Q: What is the starting design, and how does it sit on its target?

A: It is an antibody Fv against a DUF1059 domain-containing protein. Every structure and outcome here reflects a computer model's reading of the interface, and none is a laboratory measurement.

Target: MKTMTCKQLGGTCDTEFHATSIEEMAELSKKHAMEMIKNGDEPHTKAMREMQELMHFPEGMNAWYENKRKTFDRLPHAEFK

Starting design: VH: QVQLVQSGAEVKKPGSSVKVSCKASGGTSSFYSIIWVRQAPGQGLEWMGRISMFWGFTNYAQKFQGRVTITADKSTTTAYMELSSLRSEDTAVYYCARQSVRGGKFPLEDWGQGTLVTVSS VL: DIQMTQSPSTLSASVGDRVTITCRASQSIKNRLAWYQQKPGKAPKLLIYKASSLESGVPSRFSGSGSGTEFTLTISSLQPDDFATYYCQQTLSGPITFGQGTKLEIK

Backbone model:
Amino acid sequence: MKTMTCKQLGGTCDTEFHATSIEEMAELSKKHAMEMIKNGDEPHTKAMREMQELMHFPEGMNAWYENKRKTFDRLPHAEFK
Amino acid sequence: QVQLVQSGAEVKKPGSSVKVSCKASGGTSSFYSIIWVRQAPGQGLEWMGRISMFWGFTNYAQKFQGRVTITADKSTTTAYMELSSLRSEDTAVYYCARQSVRGGKFPLEDWGQGTLVTVSS
Amino acid sequence: DIQMTQSPSTLSASVGDRVTITCRASQSIKNRLAWYQQKPGKAPKLLIYKASSLESGVPSRFSGSGSGTEFTLTISSLQPDDFATYYCQQTLSGPITFGQGTKLEIK
């Protein structure tokens, strides 16, 4: 179990996500962002538009994924009592 | 090992629409795109559009902008391509293909079997 | 958009020949090039990615080279199974572009 924030995953806030894979981290972050956008949050709406522009290119998709995967891999495992 | 299975052949009249499905199975990640490509008889490969399966973002070739709509259902791992206002020159085999981005690779790794769409009066 | 131009459009060759197909990009695409083989009535099949990396299960007689704007696909000793149409595709930009194809025919 590792911890990342919304900001670390391309978002705008300090909300934390706990997951065992980068794929799970991305799903949690996306779910959070979509909820915020649904509620009218302008910062998350802007971040999603920026993500869309980045993902327009195969290099953008690769750079995002590899950057976040490397960050995730270097994080310590959190042990829960 | 990802398999892409497309819906069956269709015969359509000019002015109508067609919706082709592409079901992906066997993968463990949603970090890929489904690419739609068509091939008219005796012709080369023509890109129509892309959808990111994880994000749902779409990009369309300018030639098809306004006539093509690409969607996805993540729960069934199925992408759809709808082409409207059909003409005889839209007669083609329509392919879906998976573009993965892992390891700096961007090729179309897996292809569906193709769907023949015939537009005739 | 990045235009991809293949040459020749048609190539006649005999079993055992060494054949080379060329693909030229209208601007640098670094090593972001893929090659596909397509047989009549079948979907394209990936052969080469990143200009020179051989896809798993592809015979070693296939090889790719080049970077920037000029790329080649080489078949070192042509087999009967290799008569097909070949396409290059740039994998750099968002708009996907293919070469027009090279039909490899038996002489």

Residues are numbered sequentially along each chain, without an antibody numbering scheme.

The site is mostly helical. In CDR-H2, heavy-chain W55 and F57 both lie against target M48, M51 and M55, while heavy-chain R50 and N59 hydrogen-bond to target H56. Heavy-chain F31 and F54 cover the area around target A26. From CDR-H3, heavy-chain V101 meets target M61, and heavy-chain F106 rests on target P58, E59 and N62. Light-chain R32 forms a salt bridge with target E59. This design is the first template, the best so far, against which a candidate is compared.

Q: Is heavy-chain W55I predicted to be an upgrade?

A: No, a large downgrade. The tryptophan spans target K30, M48, M51, M55 and W64, and with isoleucine the model finds no convincing docked arrangement. Isoleucine is also hydrophobic, but it is probably too small to replace a broad ring nestled among methionines.

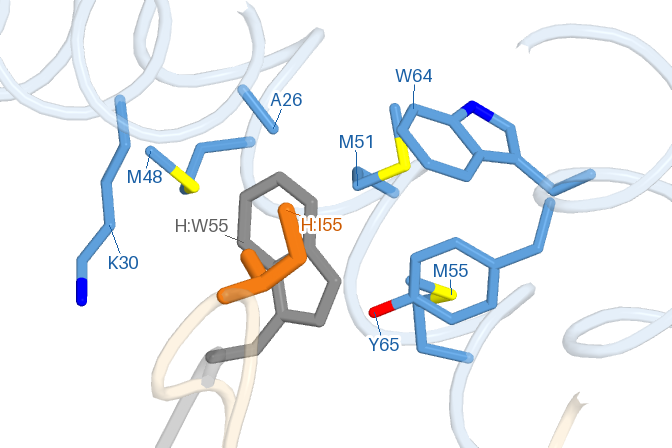
Heavy-chain W55I near target K30, M48, M51, M55 and W64, with the old side chain gray, the new one orange and target residues blue. Here and below, any dashes link polar atoms that lie close in one sampled model; the text follows the consensus of the predictions, so the two can differ.

Q: Is heavy-chain F57P bad news for predicted binding?

A: Yes, very bad news. The phenylalanine lies against target M48, M51, Q52 and M55, whereas the proline candidate cannot be placed reliably. Proline removes the aromatic surface and restricts the backbone of CDR-H2, and either could contribute.

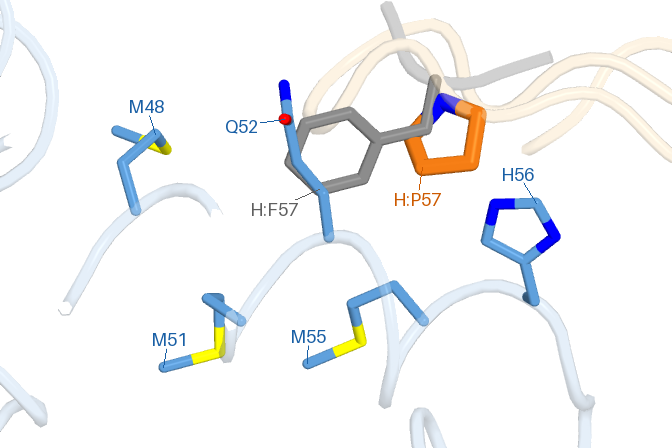
Heavy-chain F57P beside target M48, M51, Q52, M55 and H56.

Q: Is heavy-chain Q99I expected to be deleterious to binding?

A: Yes, severely. This CDR-H3 glutamine only grazes target P58 and M61, yet isoleucine leaves the docking uncertain. Such faint contacts do not explain the result, though the glutamine may help shape its loop.

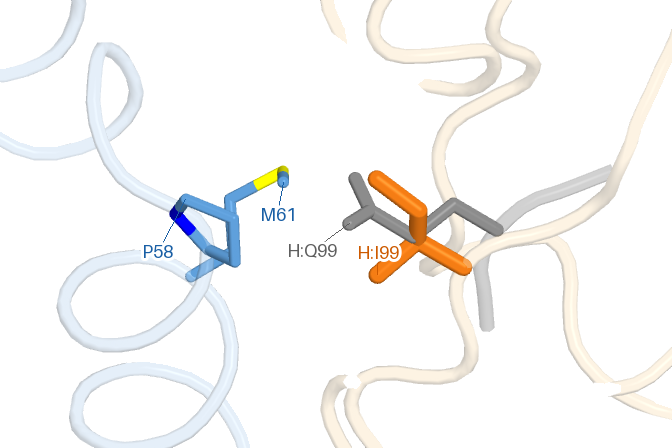
Heavy-chain Q99I with target P58 and M61.

Q: Does heavy-chain F106R come out as an upgrade?

A: No, a predicted downgrade. Phenylalanine covers target P58, E59 and N62, while arginine keeps only P58. Its positive charge could in principle pair with target E59, but no such bridge appears, so a flat ring seems to suit this surface better.

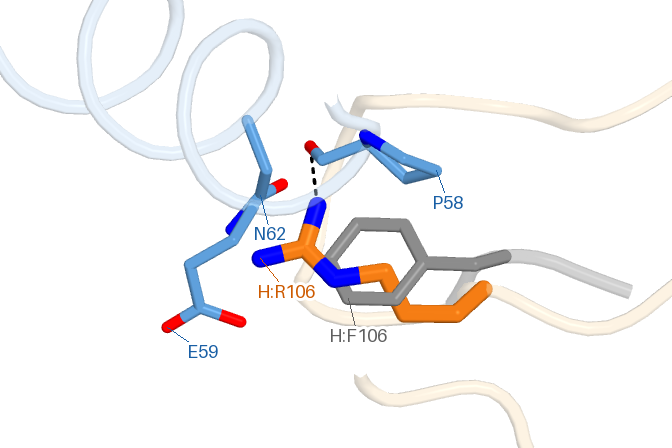
Heavy-chain F106R next to target P58, E59 and N62.

Q: Does the model see heavy-chain N59Q as bad news?

A: No, neither good nor bad. Asparagine touches target H56 and hydrogen-bonds to it, and the longer glutamine just brushes it. That hydrogen bond appears dispensable. With no gain, the starting design remains the template.

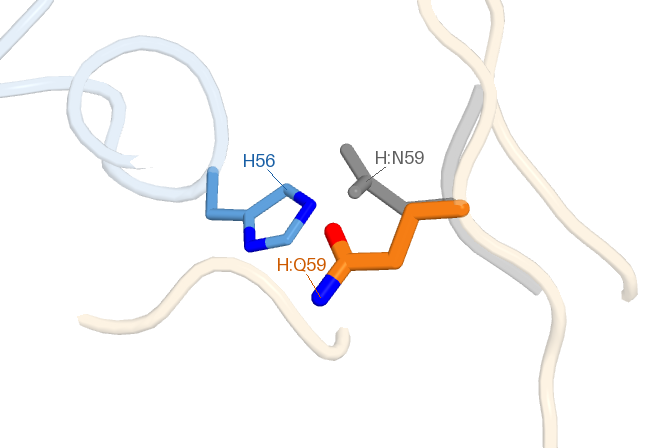
Heavy-chain N59Q with target H56.

Q: Is light-chain P95D deleterious to modelled binding?

A: No, it is advantageous, and this candidate becomes the template. The proline in CDR-L3 has no lasting contact with the target, whereas aspartate hydrogen-bonds to target H56. Light-chain G94 also gains a backbone-to-backbone bond with that histidine, and heavy-chain R50 gains one to the backbone of target M55, although heavy-chain N59 loses its bond to target H56.

A carboxylate is a good partner for a histidine ring. Removing proline may also let the loop settle closer to the target.

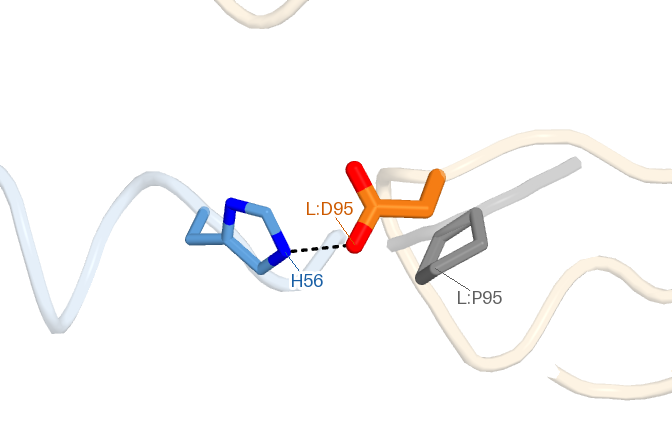
Light-chain P95D with target H56.

Q: Is heavy-chain G104D an upgrade in the predictions?

A: Yes, an upgrade, and it joins light-chain P95D in the template. Glycine's backbone hydrogen bond to target N62 disappears, and the aspartate hardly meets that residue. However, the backbone of heavy-chain V101 now bonds to target N62, and light-chain K30 forms a salt bridge with target E59. The benefit looks indirect, perhaps coming from a shift in CDR-H3.

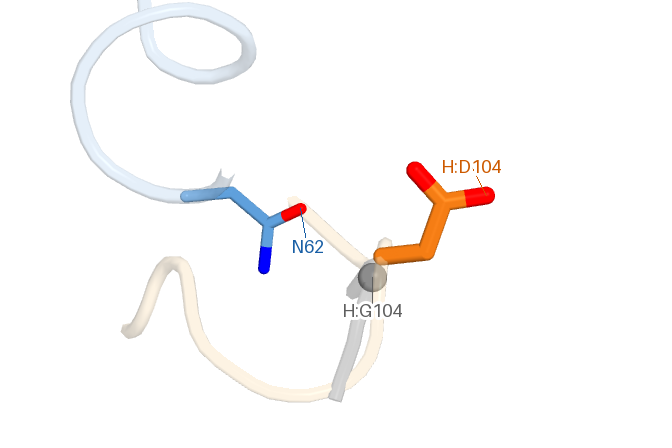
Heavy-chain G104D with target N62.

Q: Would heavy-chain S33H be bad news for computed binding?

A: Yes, it's bad news. This CDR-H1 serine skims target M61, and histidine adds only a glancing contact with target M55. Heavy-chain R50 trades its bond to the target M55 backbone for one to target H56, and heavy-chain N59 no longer rests on that histidine. The larger ring may disturb its neighbours while offering little itself.

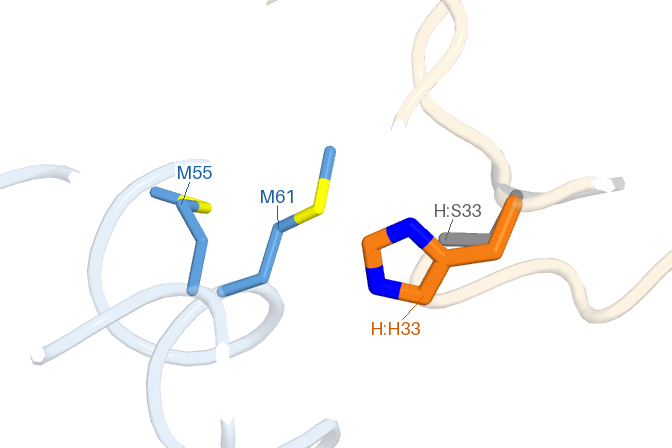
Heavy-chain S33H near target M55 and M61.

Q: Is heavy-chain F54I predicted to be deleterious?

A: No, it is neutral, so the template keeps phenylalanine. The ring lies on target A26, E27 and K30, while isoleucine lies on target E23, A26 and E27. The backbone hydrogen bond to target K30 survives.

Nearby, heavy-chain S29 gains a hydrogen bond to target E23 and heavy-chain K74 leans on target E27, but heavy-chain W55 loses target M48. These shifts seem to balance, suggesting that this position does not need an aromatic ring.

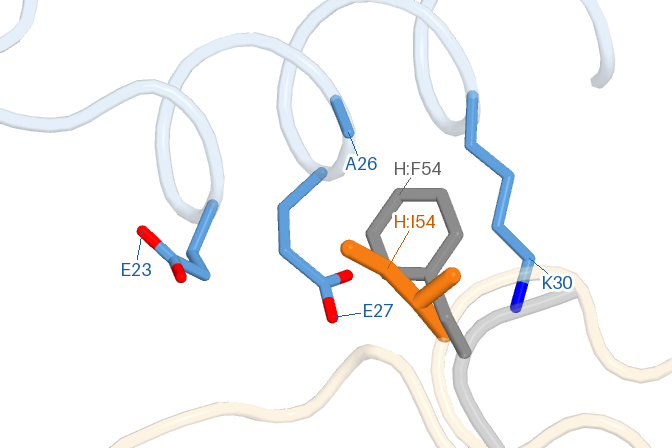
Heavy-chain F54I beside target E23, A26, E27 and K30.

Q: Is heavy-chain F106P an upgrade?

A: No, the model makes it a downgrade. Like arginine, proline holds on to target P58 but gives up E59 and N62. Heavy-chain V101 shifts its packing from target N62 to Y65, and the bridge between light-chain K30 and target E59 goes. Both replacements suggest that the phenyl ring's coverage is what matters here.

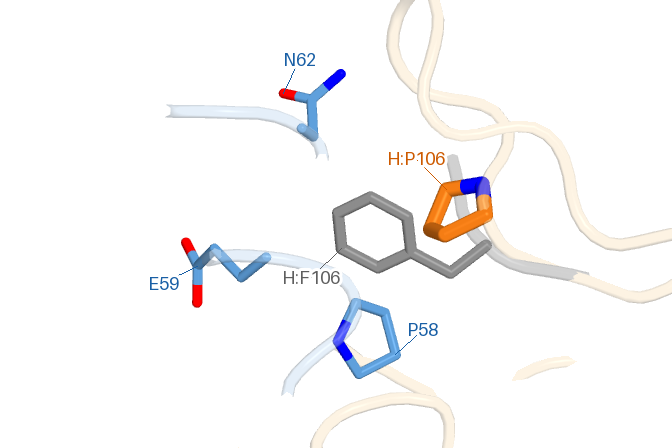
Heavy-chain F106P next to target P58, E59 and N62.

Q: Is light-chain S93F bad news for expected binding?

A: Yes, bad news. Serine sits lightly against target H56, F57 and P58, and phenylalanine makes firmer contact with target F57. But light-chain D95 loses its bond to target H56, light-chain K30 loses its bridge to target E59, and heavy-chain V101 stops packing against target N62. The added bulk probably displaces more useful interactions than it supplies.

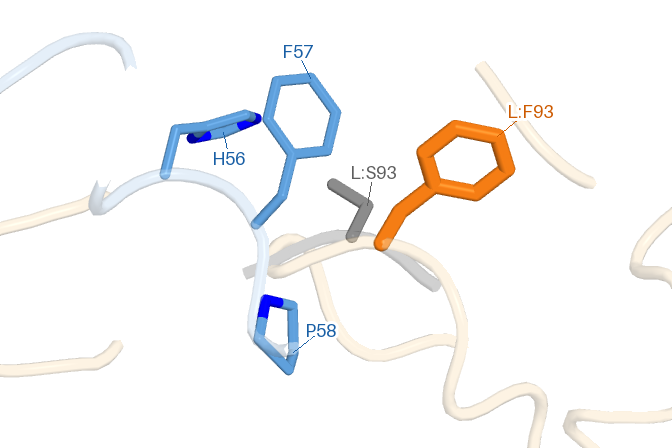
Light-chain S93F near target H56, F57 and P58.

Q: Is light-chain D95P, which restores the original proline, deleterious?

A: Yes, the predicted loss is large. Aspartate's bond to target H56 goes, and proline makes no stable contact in its place. Also lost are the links from light-chain G94 to target H56, from heavy-chain R50 to target M55, and from light-chain K30 to target E59. Heavy-chain N59 recovers its bond to target H56, which evidently cannot compensate. Position 95 seems to support a whole network, even with heavy-chain G104D present.

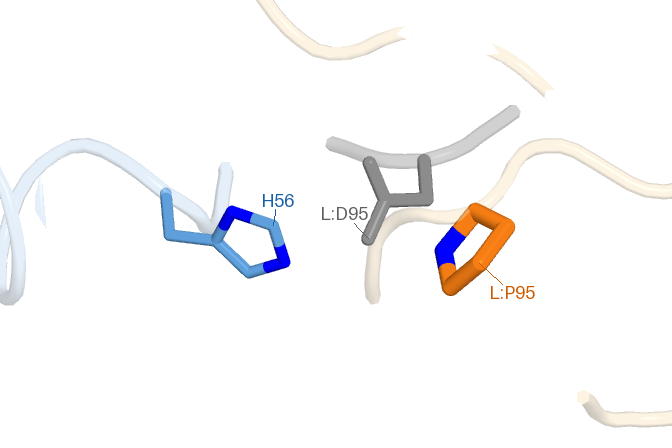
Light-chain D95P with target H56.

Q: Does the model rate heavy-chain G103R an upgrade?

A: No, a downgrade. In the template, this CDR-H3 glycine only brushes target N62 and E66. Arginine finds no steady partner, despite that glutamate. Heavy-chain V101 gains contact with target Y65, but light-chain K30 again loses target E59. The loop may depend on glycine's flexibility, though the contacts leave the cause open.

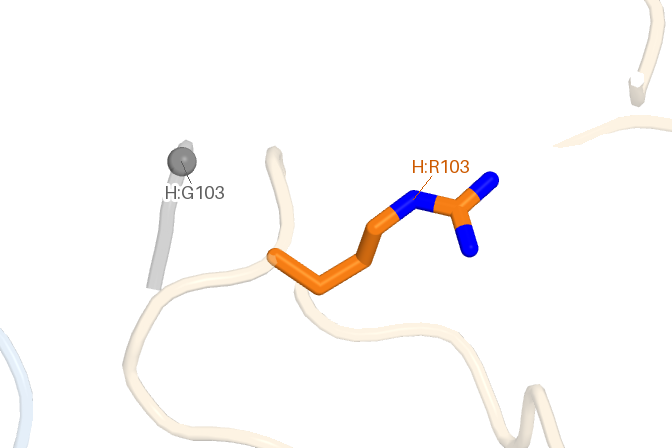
Heavy-chain G103R, with the old binder laid onto the new pose and no target residue close enough to draw.

Q: Is heavy-chain F57T bad news for modelled binding?

A: Yes, very bad news. Threonine keeps target Q52 but loses M48, M51 and M55. Packing also disappears between heavy-chain N59 and target H56, and between heavy-chain V101 and target N62. Like proline, this short side chain probably cannot cover the methionine patch.

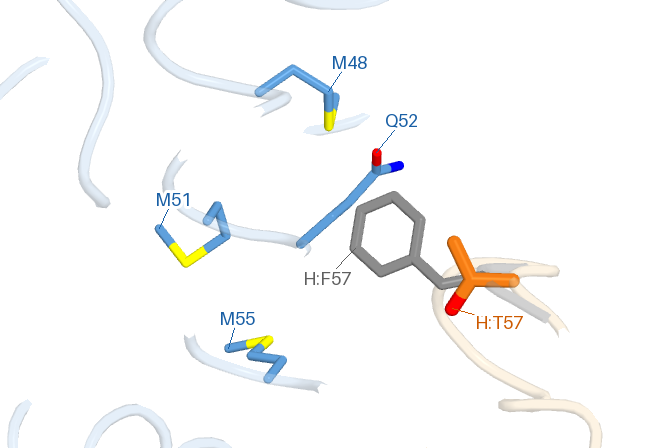
Heavy-chain F57T beside target M48, M51, Q52 and M55.

Q: Is light-chain G94A deleterious in the model?

A: Yes, deleterious. Alanine preserves the backbone bond to target H56 and adds packing against it. Heavy-chain N59 switches from packing on that histidine to hydrogen-bonding with it, and heavy-chain R50 loses its bond to the target M55 backbone. Even a methyl group seems enough to unsettle this corner.

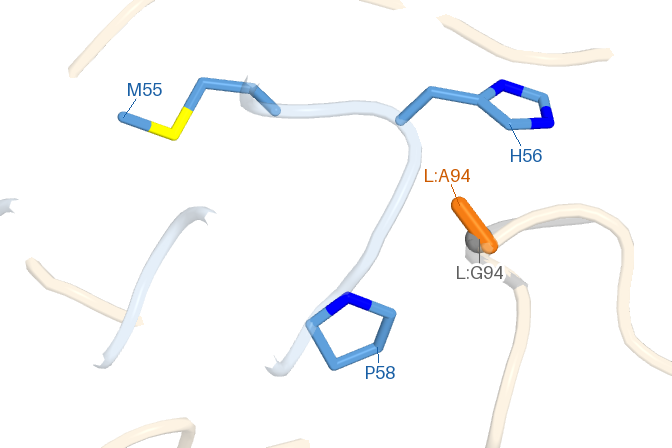
Light-chain G94A near target M55, H56 and P58.

Q: Is heavy-chain T58Q a predicted upgrade?

A: No, more of a sidegrade, and it is not carried forward. This CDR-H2 threonine scarcely reaches target Q52, and glutamine makes no consistent contact. The position appears to contribute little either way.

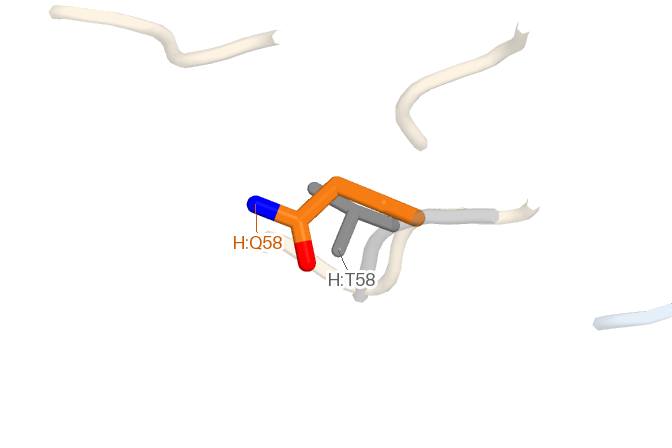
Heavy-chain T58Q, with no target residue close enough to draw.

Q: Is heavy-chain F57Y bad news for predicted binding?

A: Yes, bad news, though less severe than proline or threonine. Tyrosine keeps target Q52, and it both touches and hydrogen-bonds to target H56. However, it leaves target M48, M51 and M55, and heavy-chain V101 loses its packing on target N62. The hydroxyl may draw the ring toward a polar partner. All the replacements here point to a need for a large, wholly nonpolar side chain on the methionines.

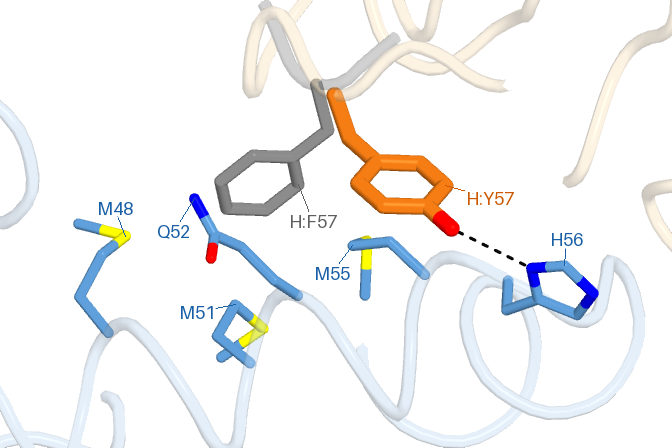
Heavy-chain F57Y beside target M48, M51, Q52, M55 and H56.

Q: Is heavy-chain S52T expected to be deleterious?

A: No, it is advantageous, and the template takes it up. This CDR-H2 serine only just reaches target M61, whereas threonine sits properly against it. The added methyl group probably fills a small gap beside the methionine, while the hydroxyl is retained.

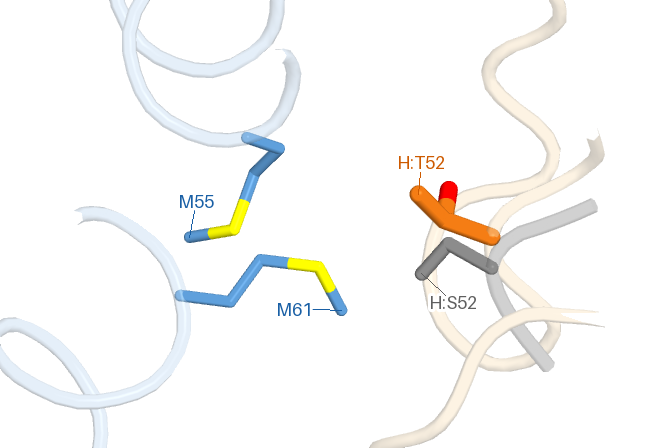
Heavy-chain S52T near target M55 and M61.

Q: Which design is best overall?

A: The one combining light-chain P95D with heavy-chain G104D and S52T. It is predicted to be far better than the start, and the model is confident in its interface.

Final design: VH: QVQLVQSGAEVKKPGSSVKVSCKASGGTSSFYSIIWVRQAPGQGLEWMGRITMFWGFTNYAQKFQGRVTITADKSTTTAYMELSSLRSEDTAVYYCARQSVRGDKFPLEDWGQGTLVTVSS VL: DIQMTQSPSTLSASVGDRVTITCRASQSIKNRLAWYQQKPGKAPKLLIYKASSLESGVPSRFSGSGSGTEFTLTISSLQPDDFATYYCQQTLSGDITFGQGTKLEIK

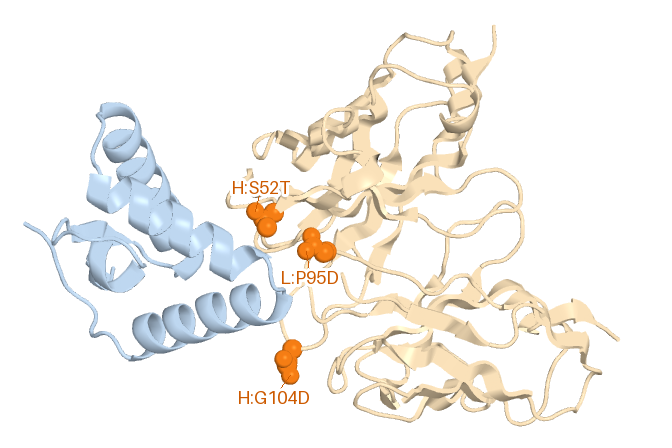
The whole final complex, with the target pale blue, the binder pale orange and the side chains that differ from the start as orange spheres.

Q: What does this target want from a binder?

A: The predictions favor large aromatic side chains on target M48, M51 and M55, specifically heavy-chain W55 and F57. They also favor heavy-chain F106 across target P58, E59 and N62, and the modest bulk of heavy-chain T52 against target M61.

Around target H56, they favor a hydrogen-bond network from light-chain D95, the backbone of light-chain G94 and heavy-chain R50. In CDR-H3 they favor keeping heavy-chain Q99 and G103 alongside D104, an arrangement that comes with both light-chain K30 and R32 pairing with target E59. Heavy-chain positions 54, 58 and 59 tolerate the replacements tried.

They disfavor shrinking the key aromatic residues or making them more polar, putting proline at light-chain 95, and adding bulk at heavy-chain 33 or light-chain 93 and 94. A new contact tends not to pay when it disrupts the methionine packing or the network around target H56.